Scientist: How does a nanobody grip a surface that mixes an exposed aromatic ring, loop backbone and charged side chains? The target is an acylphosphatase from Gammaproteobacteria.

Target: MAAIIKKAIVKGRVQGVFYRASTREKALSLELCGYAKNLSDGSVEVLAQGEGDKVEELMQWLWTGSPASDVSAVTLLETVEEPGFTSFTTA

Starting nanobody: EVQLVESGGGLVQPGRSLTLSCAASGFTVSTYTMGWYRQAPGKQRELVAAIIGGSPSYADSVKGRFTISRDNAKNSIYLQMNSLRPEDTALYYCAAEQELGGSETYWGQGTQVTVSS

Folding the sequences together gives this model.
Amino acid sequence: MAAIIKKAIVKGRVQGVFYRASTREKALSLELCGYAKNLSDGSVEVLAQGEGDKVEELMQWLWTGSPASDVSAVTLLETVEEPGFTSFTTA
Amino acid sequence: EVQLVESGGGLVQPGRSLTLSCAASGFTVSTYTMGWYRQAPGKQRELVAAIIGGSPSYADSVKGRFTISRDNAKNSIYLQMNSLRPEDTALYYCAAEQELGGSETYWGQGTQVTVSS
């Protein structure tokens, strides 16, 4: 399966609840690269790169998040770039 | 400089209790979301407890057995672990992130808890 990249905006109670850290732990378990980044409007931007099935699994998991989070929306964004990520980071 | 230093781990028998401590420096624990993660051998690191604005939250696997608490005067958090089981064996990490605006999660070095008969 060819590597793919997807980006999503996650809304809800998702900052200050270990959402990014939990997303990173999930992404690493799926052998994905990318990032989870807090945005100024209170949302979290998640980019994942890797095998298609694993990227889709992460995108579905974003609705779950950390135990203290409360996700209200996961919105996929278009991306035309193919960055070469070597790890999964938080920002 | 932010530092988190865990202590209190050890070898205990099933059914017994331990209290883990995490002393924070470089920030005030009351202004951060504080929590405990654990990583068992060969497993993904998982969040087991967090305290957010004074409200605790727990993973299902530890509810009713573990209690997170915060002592603002000592700039510390604690994890009281009761009714310990072999599956609680793990390296336990203190973690912190700012409630708003922060970009990083900070981690301690971990303290080992081993539950074995």

Colleague: It has to cover the nonpolar parts and give polar groups partners to replace water. Every structure and outcome here is computed, not measured. Numbering is sequential, not by an antibody scheme, and residues are the binder's unless I say target.

Scientist: Is T33F better, worse or a tie?

Colleague: Predicted worse. In CDR1, T33 lies against target G16 and F18 and hydrogen-bonds to that glycine's backbone. Phenylalanine adds bulk and removes the hydroxyl. Either might hurt, but the variant cannot be placed reliably.

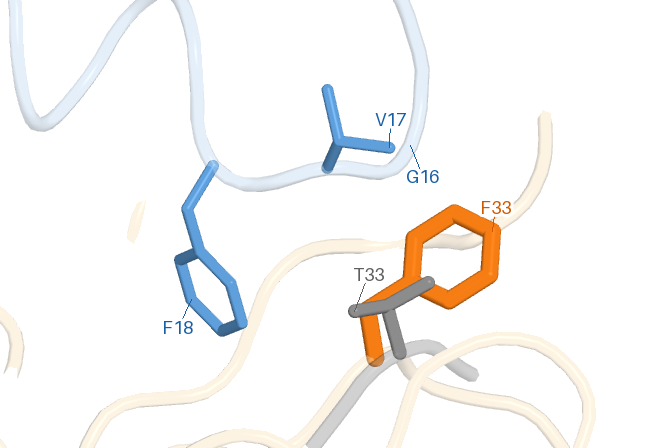
T33F by target G16, V17 and F18, with the old side chain gray, the new orange and target residues blue. These views use one predicted model apiece and draw its polar contacts as dashes; some don't hold up in repeat predictions, and the text doesn't count them.

Scientist: Does S103P retain less affinity than the start?

Colleague: No, about the same is predicted. In CDR3, S103 makes a backbone hydrogen bond to target R20 and rests on target A91. Proline only grazes both, so those contacts seem dispensable here.

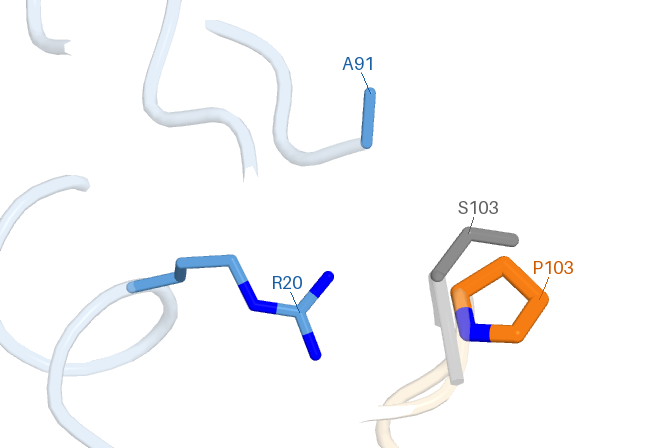
S103P beside target R20 and A91.

Scientist: Does G35I/E97Q cost us anything?

Colleague: Yes, predicted binding falls. CDR1's G35 brushes target F18. CDR3's E97 contacts that ring, hydrogen-bonds to the backbone of target G16, V17 and F18, and forms a salt bridge with target R20. The new pose is uncertain, and added bulk cannot be separated from lost charge.

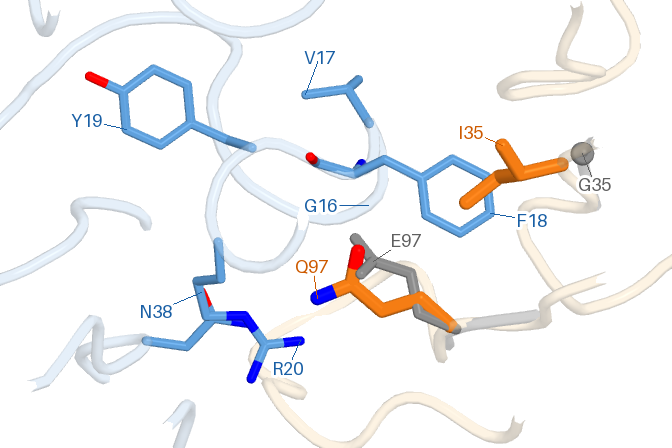
G35I/E97Q laid onto the earlier pose, near target G16, F18 and R20.

Scientist: Would ordering S57K/G101P give me a better binder?

Colleague: Yes, by prediction, and it becomes the reference, the design we build on. In CDR2, K57 keeps serine's contact with target A68. P101 skims target N38 and A91, where glycine had no steady contact, and may stiffen CDR3. A59 gains target P67, and E99 gains target G16. Target R20 gains a hydrogen bond from S103 but loses its bond to G102 and its bridge to E97. Neither change earns the credit alone.

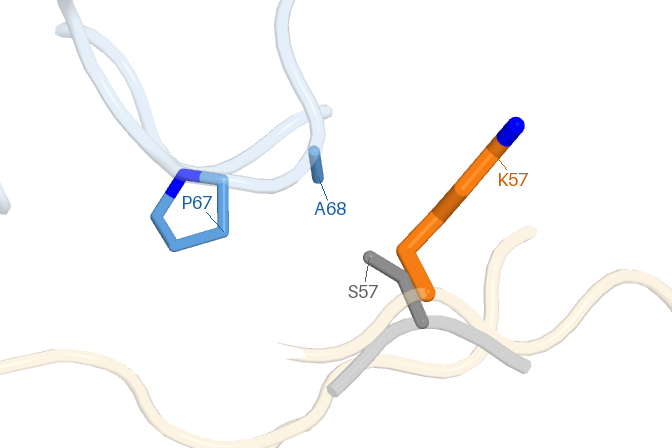
S57K beside target P67 and A68.

Scientist: Which way does binding move with T33L/M34V?

Colleague: Downward, in the prediction. Leucine still contacts target G16 and F18 but loses threonine's hydrogen bond, while position 34 stays marginal. E97 regains its salt bridge but loses its bond to target F18's backbone. The missing hydroxyl is a plausible cause, though not isolated.

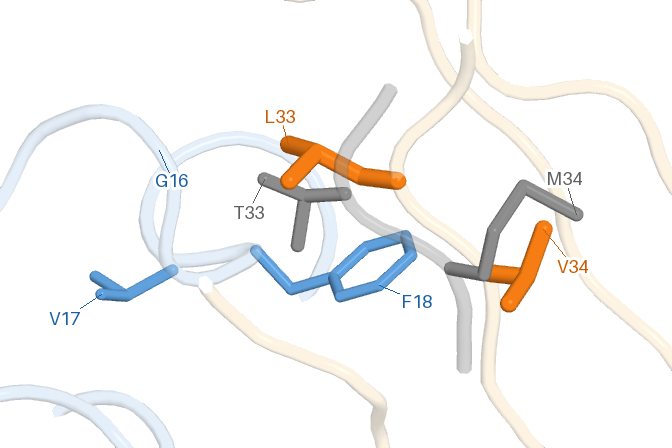
T33L/M34V near target G16, V17 and F18.

Scientist: Tell me if E97V compromises binding.

Colleague: Yes, modelled binding suffers. Valine sits against target G16 and F18 but cannot accept glutamate's hydrogen bond from the target backbone. Nonpolar contact seems a poor substitute.

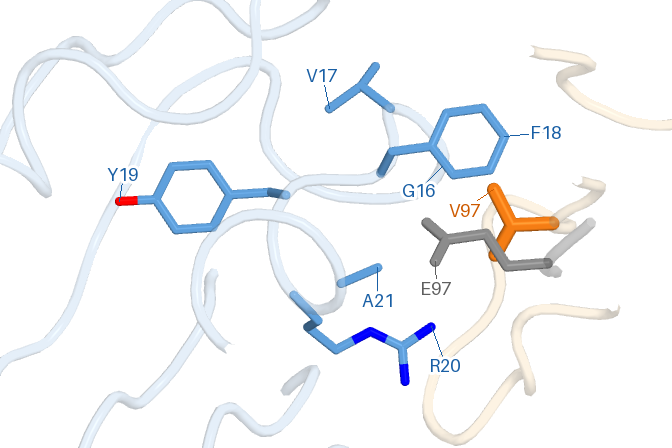
E97V near target G16, F18 and R20.

Scientist: How would you tag S103G?

Colleague: A predicted tie, so serine stays. Glycine keeps the backbone hydrogen bond to target R20 and loses the side-chain one, which apparently adds little.

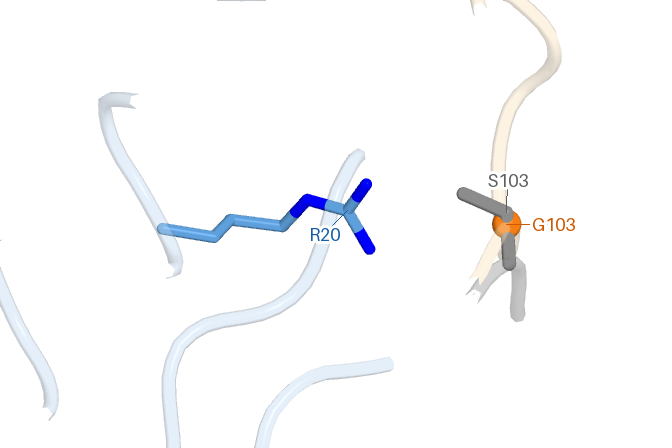
S103G beside target R20.

Scientist: Does E97M/S103R retain less affinity than the reference?

Colleague: Yes, far less is predicted. It removes the carboxylate that bonds to target F18's backbone and puts a positive charge near target R20. Both could hurt, but this candidate has no dependable pose to show how.

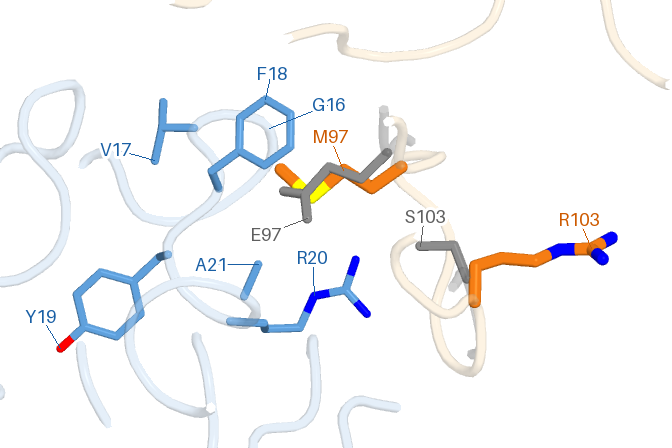
E97M/S103R near target G16, F18 and R20.

Scientist: Is there a cost to G35S?

Colleague: Yes, a large predicted loss, with no reliable placement. Glycine hardly touches target F18, so I infer that even a small side chain crowds the ring or disturbs the binder's own packing.

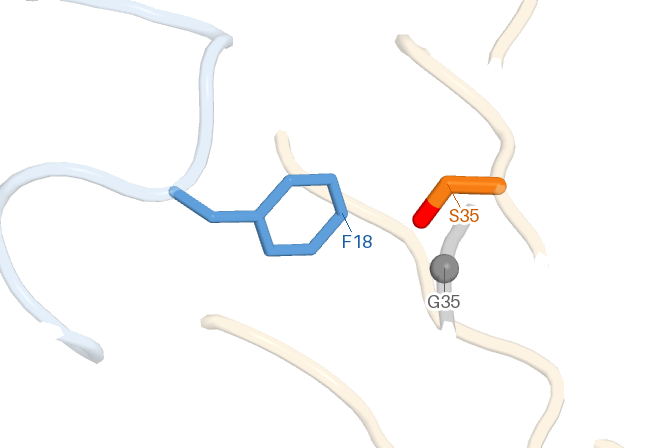
G35S beside target F18.

Scientist: Would E97M alone be a better binder to order?

Colleague: No, it is expected to be worse. Methionine lies against target G16 and F18 but, like valine, loses the hydrogen bond. T33 also lets go of target G16. The site appears to need a polar partner.

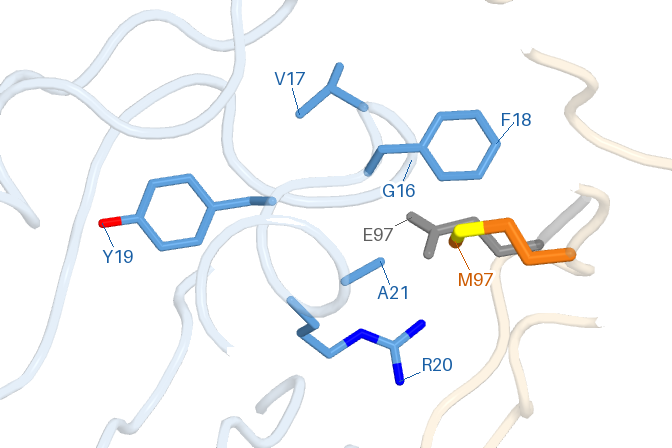
E97M near target G16, F18 and R20.

Scientist: Where does L100G take binding?

Colleague: Sharply upward in the prediction, making it the reference. Leucine's backbone hydrogen-bonds to target N38, while glycine's also reaches target Q15. E97 recovers its bonds to target R20 and the target V17 backbone, and P101 meets target L39, though E99 leaves target G16. Glycine's backbone freedom probably lets CDR3 settle more closely.

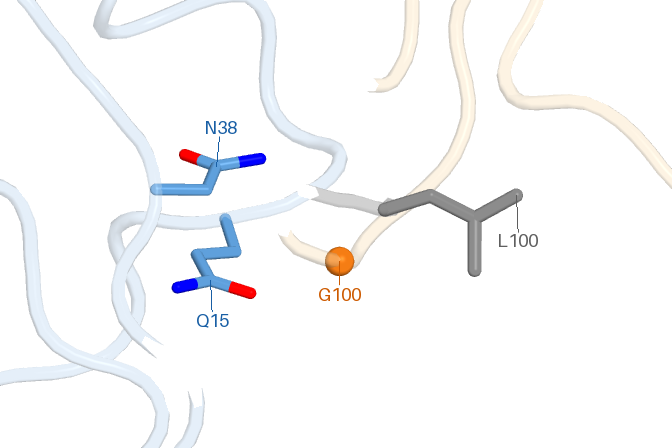
L100G beside target Q15 and N38.

Scientist: Does G102D compromise binding?

Colleague: No, predicted binding is about level, and the reference stands. Either residue only brushes target A91, and P101's contact with target L39 goes without evident cost.

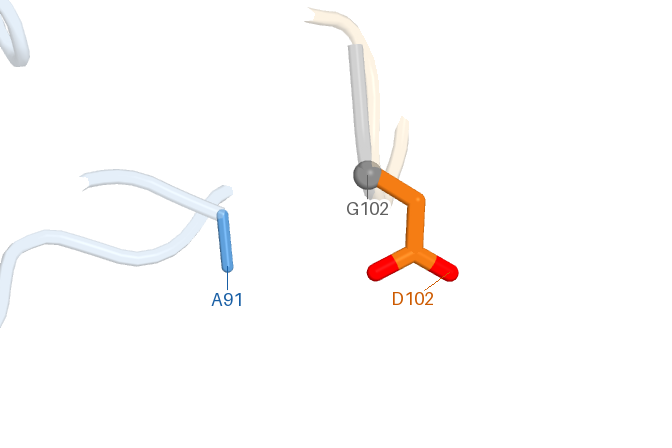
G102D beside target A91.

Scientist: Better, worse or a tie for G54D?

Colleague: Predicted better, and it joins the reference. Neither residue at this CDR2 position steadily touches the target, and I52 loses its contact with target A68. The contacts don't explain the gain.

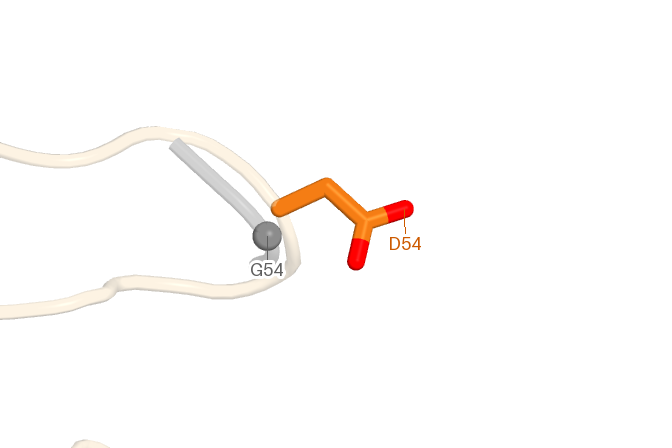
G54D, with no target residue close enough to draw.

Scientist: Does E99A hold less affinity?

Colleague: No, computed affinity is about the same, so glutamate stays. Alanine rests on target Q15 as glutamate does, suggesting this CDR3 contact needs no charge.

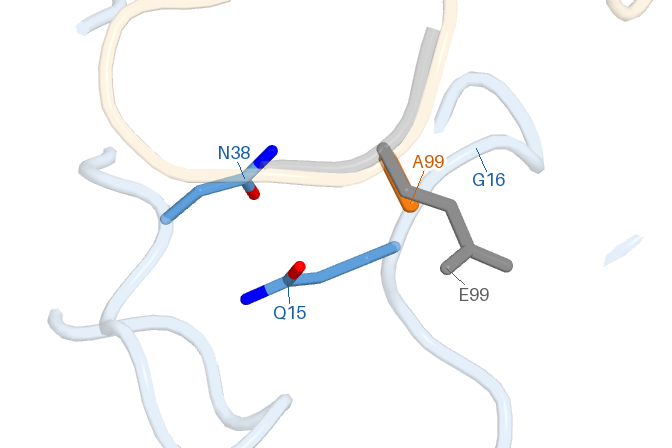
E99A near target Q15, G16 and N38.

Scientist: Do we lose anything with Q98A?

Colleague: Yes, predicted binding drops. Both residues merely skim target G16, R20 and N38, but Q44 loses target L28 and I52 loses target V17. Glutamine may help indirectly by shaping CDR3.

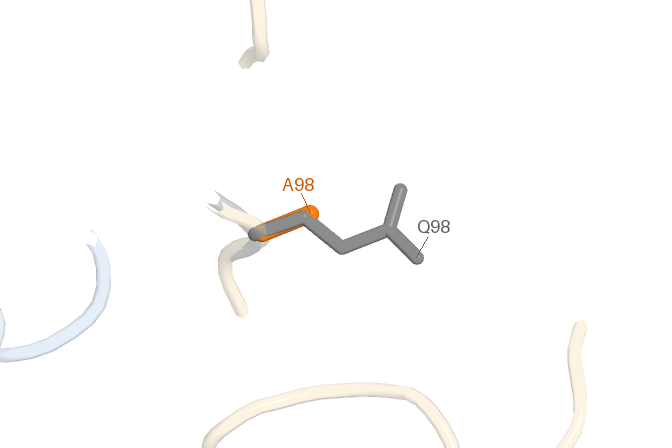
Q98A, with no target residue close enough to draw.

Scientist: Would ordering Q98I/S103R improve on the reference?

Colleague: No, this candidate is predicted to be far worse. Neither new residue steadily touches the target, so S103's bonds to target R20 vanish. Q44 loses target L28, E99 loses target Q15, and R45 loses its backbone bond to target E25. Repulsion between R103 and target R20 is plausible, but Q98I could contribute too.

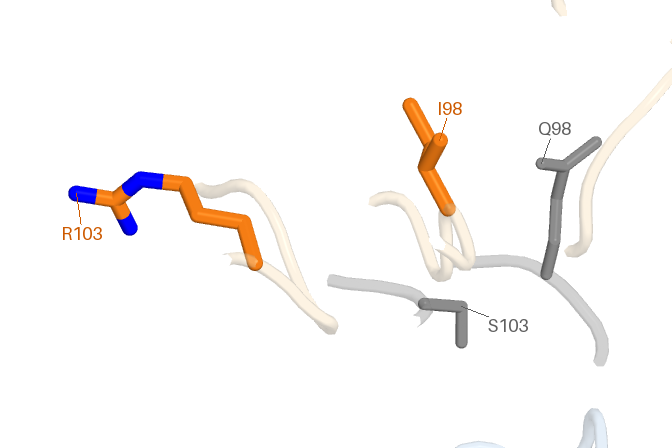
Q98I/S103R, with the old binder laid onto the new pose and no target residue close enough to draw.

Scientist: Which direction does binding move with M34L?

Colleague: Predicted binding stays about flat, and methionine remains. Both hydrophobic side chains are in only glancing contact with target F18, so the swap probably alters little.

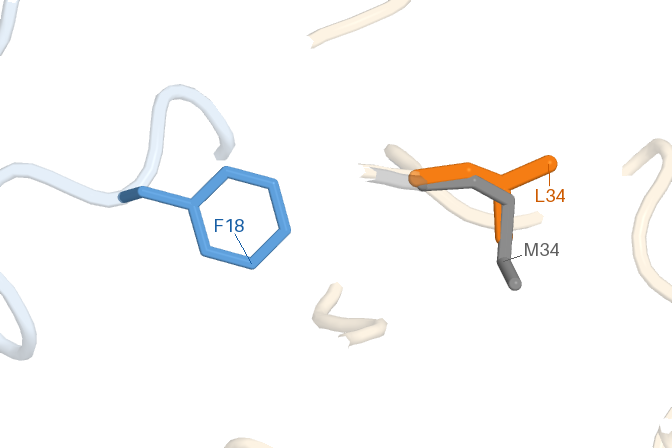
M34L beside target F18.

Scientist: Tell me whether G35W/S103W compromises binding.

Colleague: Yes, severely, by prediction. Large rings replace the glycine near target F18 and the serine bonded to target R20, and no trustworthy pose emerges. Crowding at 35 would fit the other changes there, but this pair cannot assign blame.

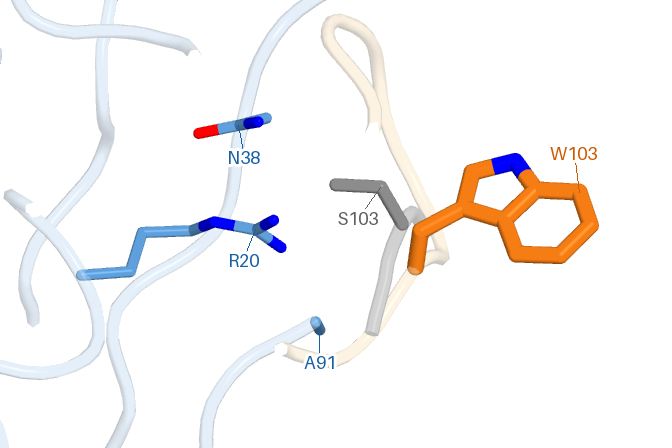
S103W near target R20, N38 and A91.

Scientist: Which candidate ranks highest overall?

Colleague: The one carrying G54D/S57K/L100G/G101P, which has a confidently modelled interface and is predicted to bind far better than the start.

Its sequence: EVQLVESGGGLVQPGRSLTLSCAASGFTVSTYTMGWYRQAPGKQRELVAAIIGDSPKYADSVKGRFTISRDNAKNSIYLQMNSLRPEDTALYYCAAEQEGPGSETYWGQGTQVTVSS

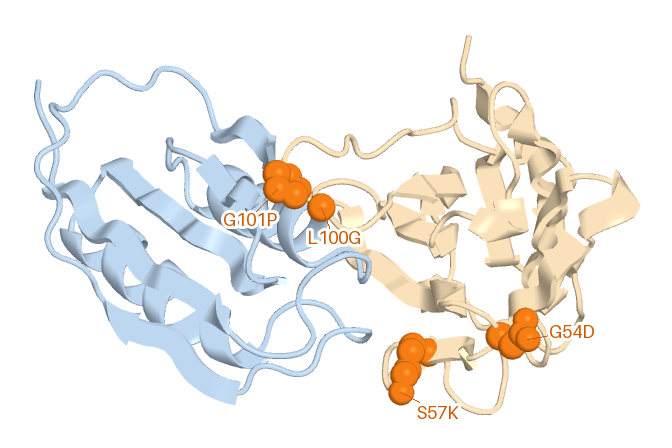
The whole final complex, target pale blue and binder pale orange, with side chains that differ from the start as orange spheres.

Scientist: So what does this target want from a binder?

Colleague: The predictions favor a snug enclosure for target F18, formed by T33, Y37, L47, A50, A95, E97 and T105, with glycine kept at 35. They favor a small hydroxyl-bearing residue at 33 and glutamate at 97, whose carboxylate meets both the target's loop backbone and target R20. In the framework, Y37 hydrogen-bonds to target S22 and R45 pairs with target E25, though no change tests either.

They also favor glycine at 100, whose backbone reaches target Q15 and N38, along with glutamine at 98, K57 and P101 as a pair, and D54 for reasons that remain unclear. Positions 34, 99, 102 and 103 each tolerate some substitution. The changes to avoid, on these predictions, are a side chain at 35, hydrophobic residues at 97, bulky nonpolar ones at 33 and, less certainly because they appear only in pairs, arginine or tryptophan at 103.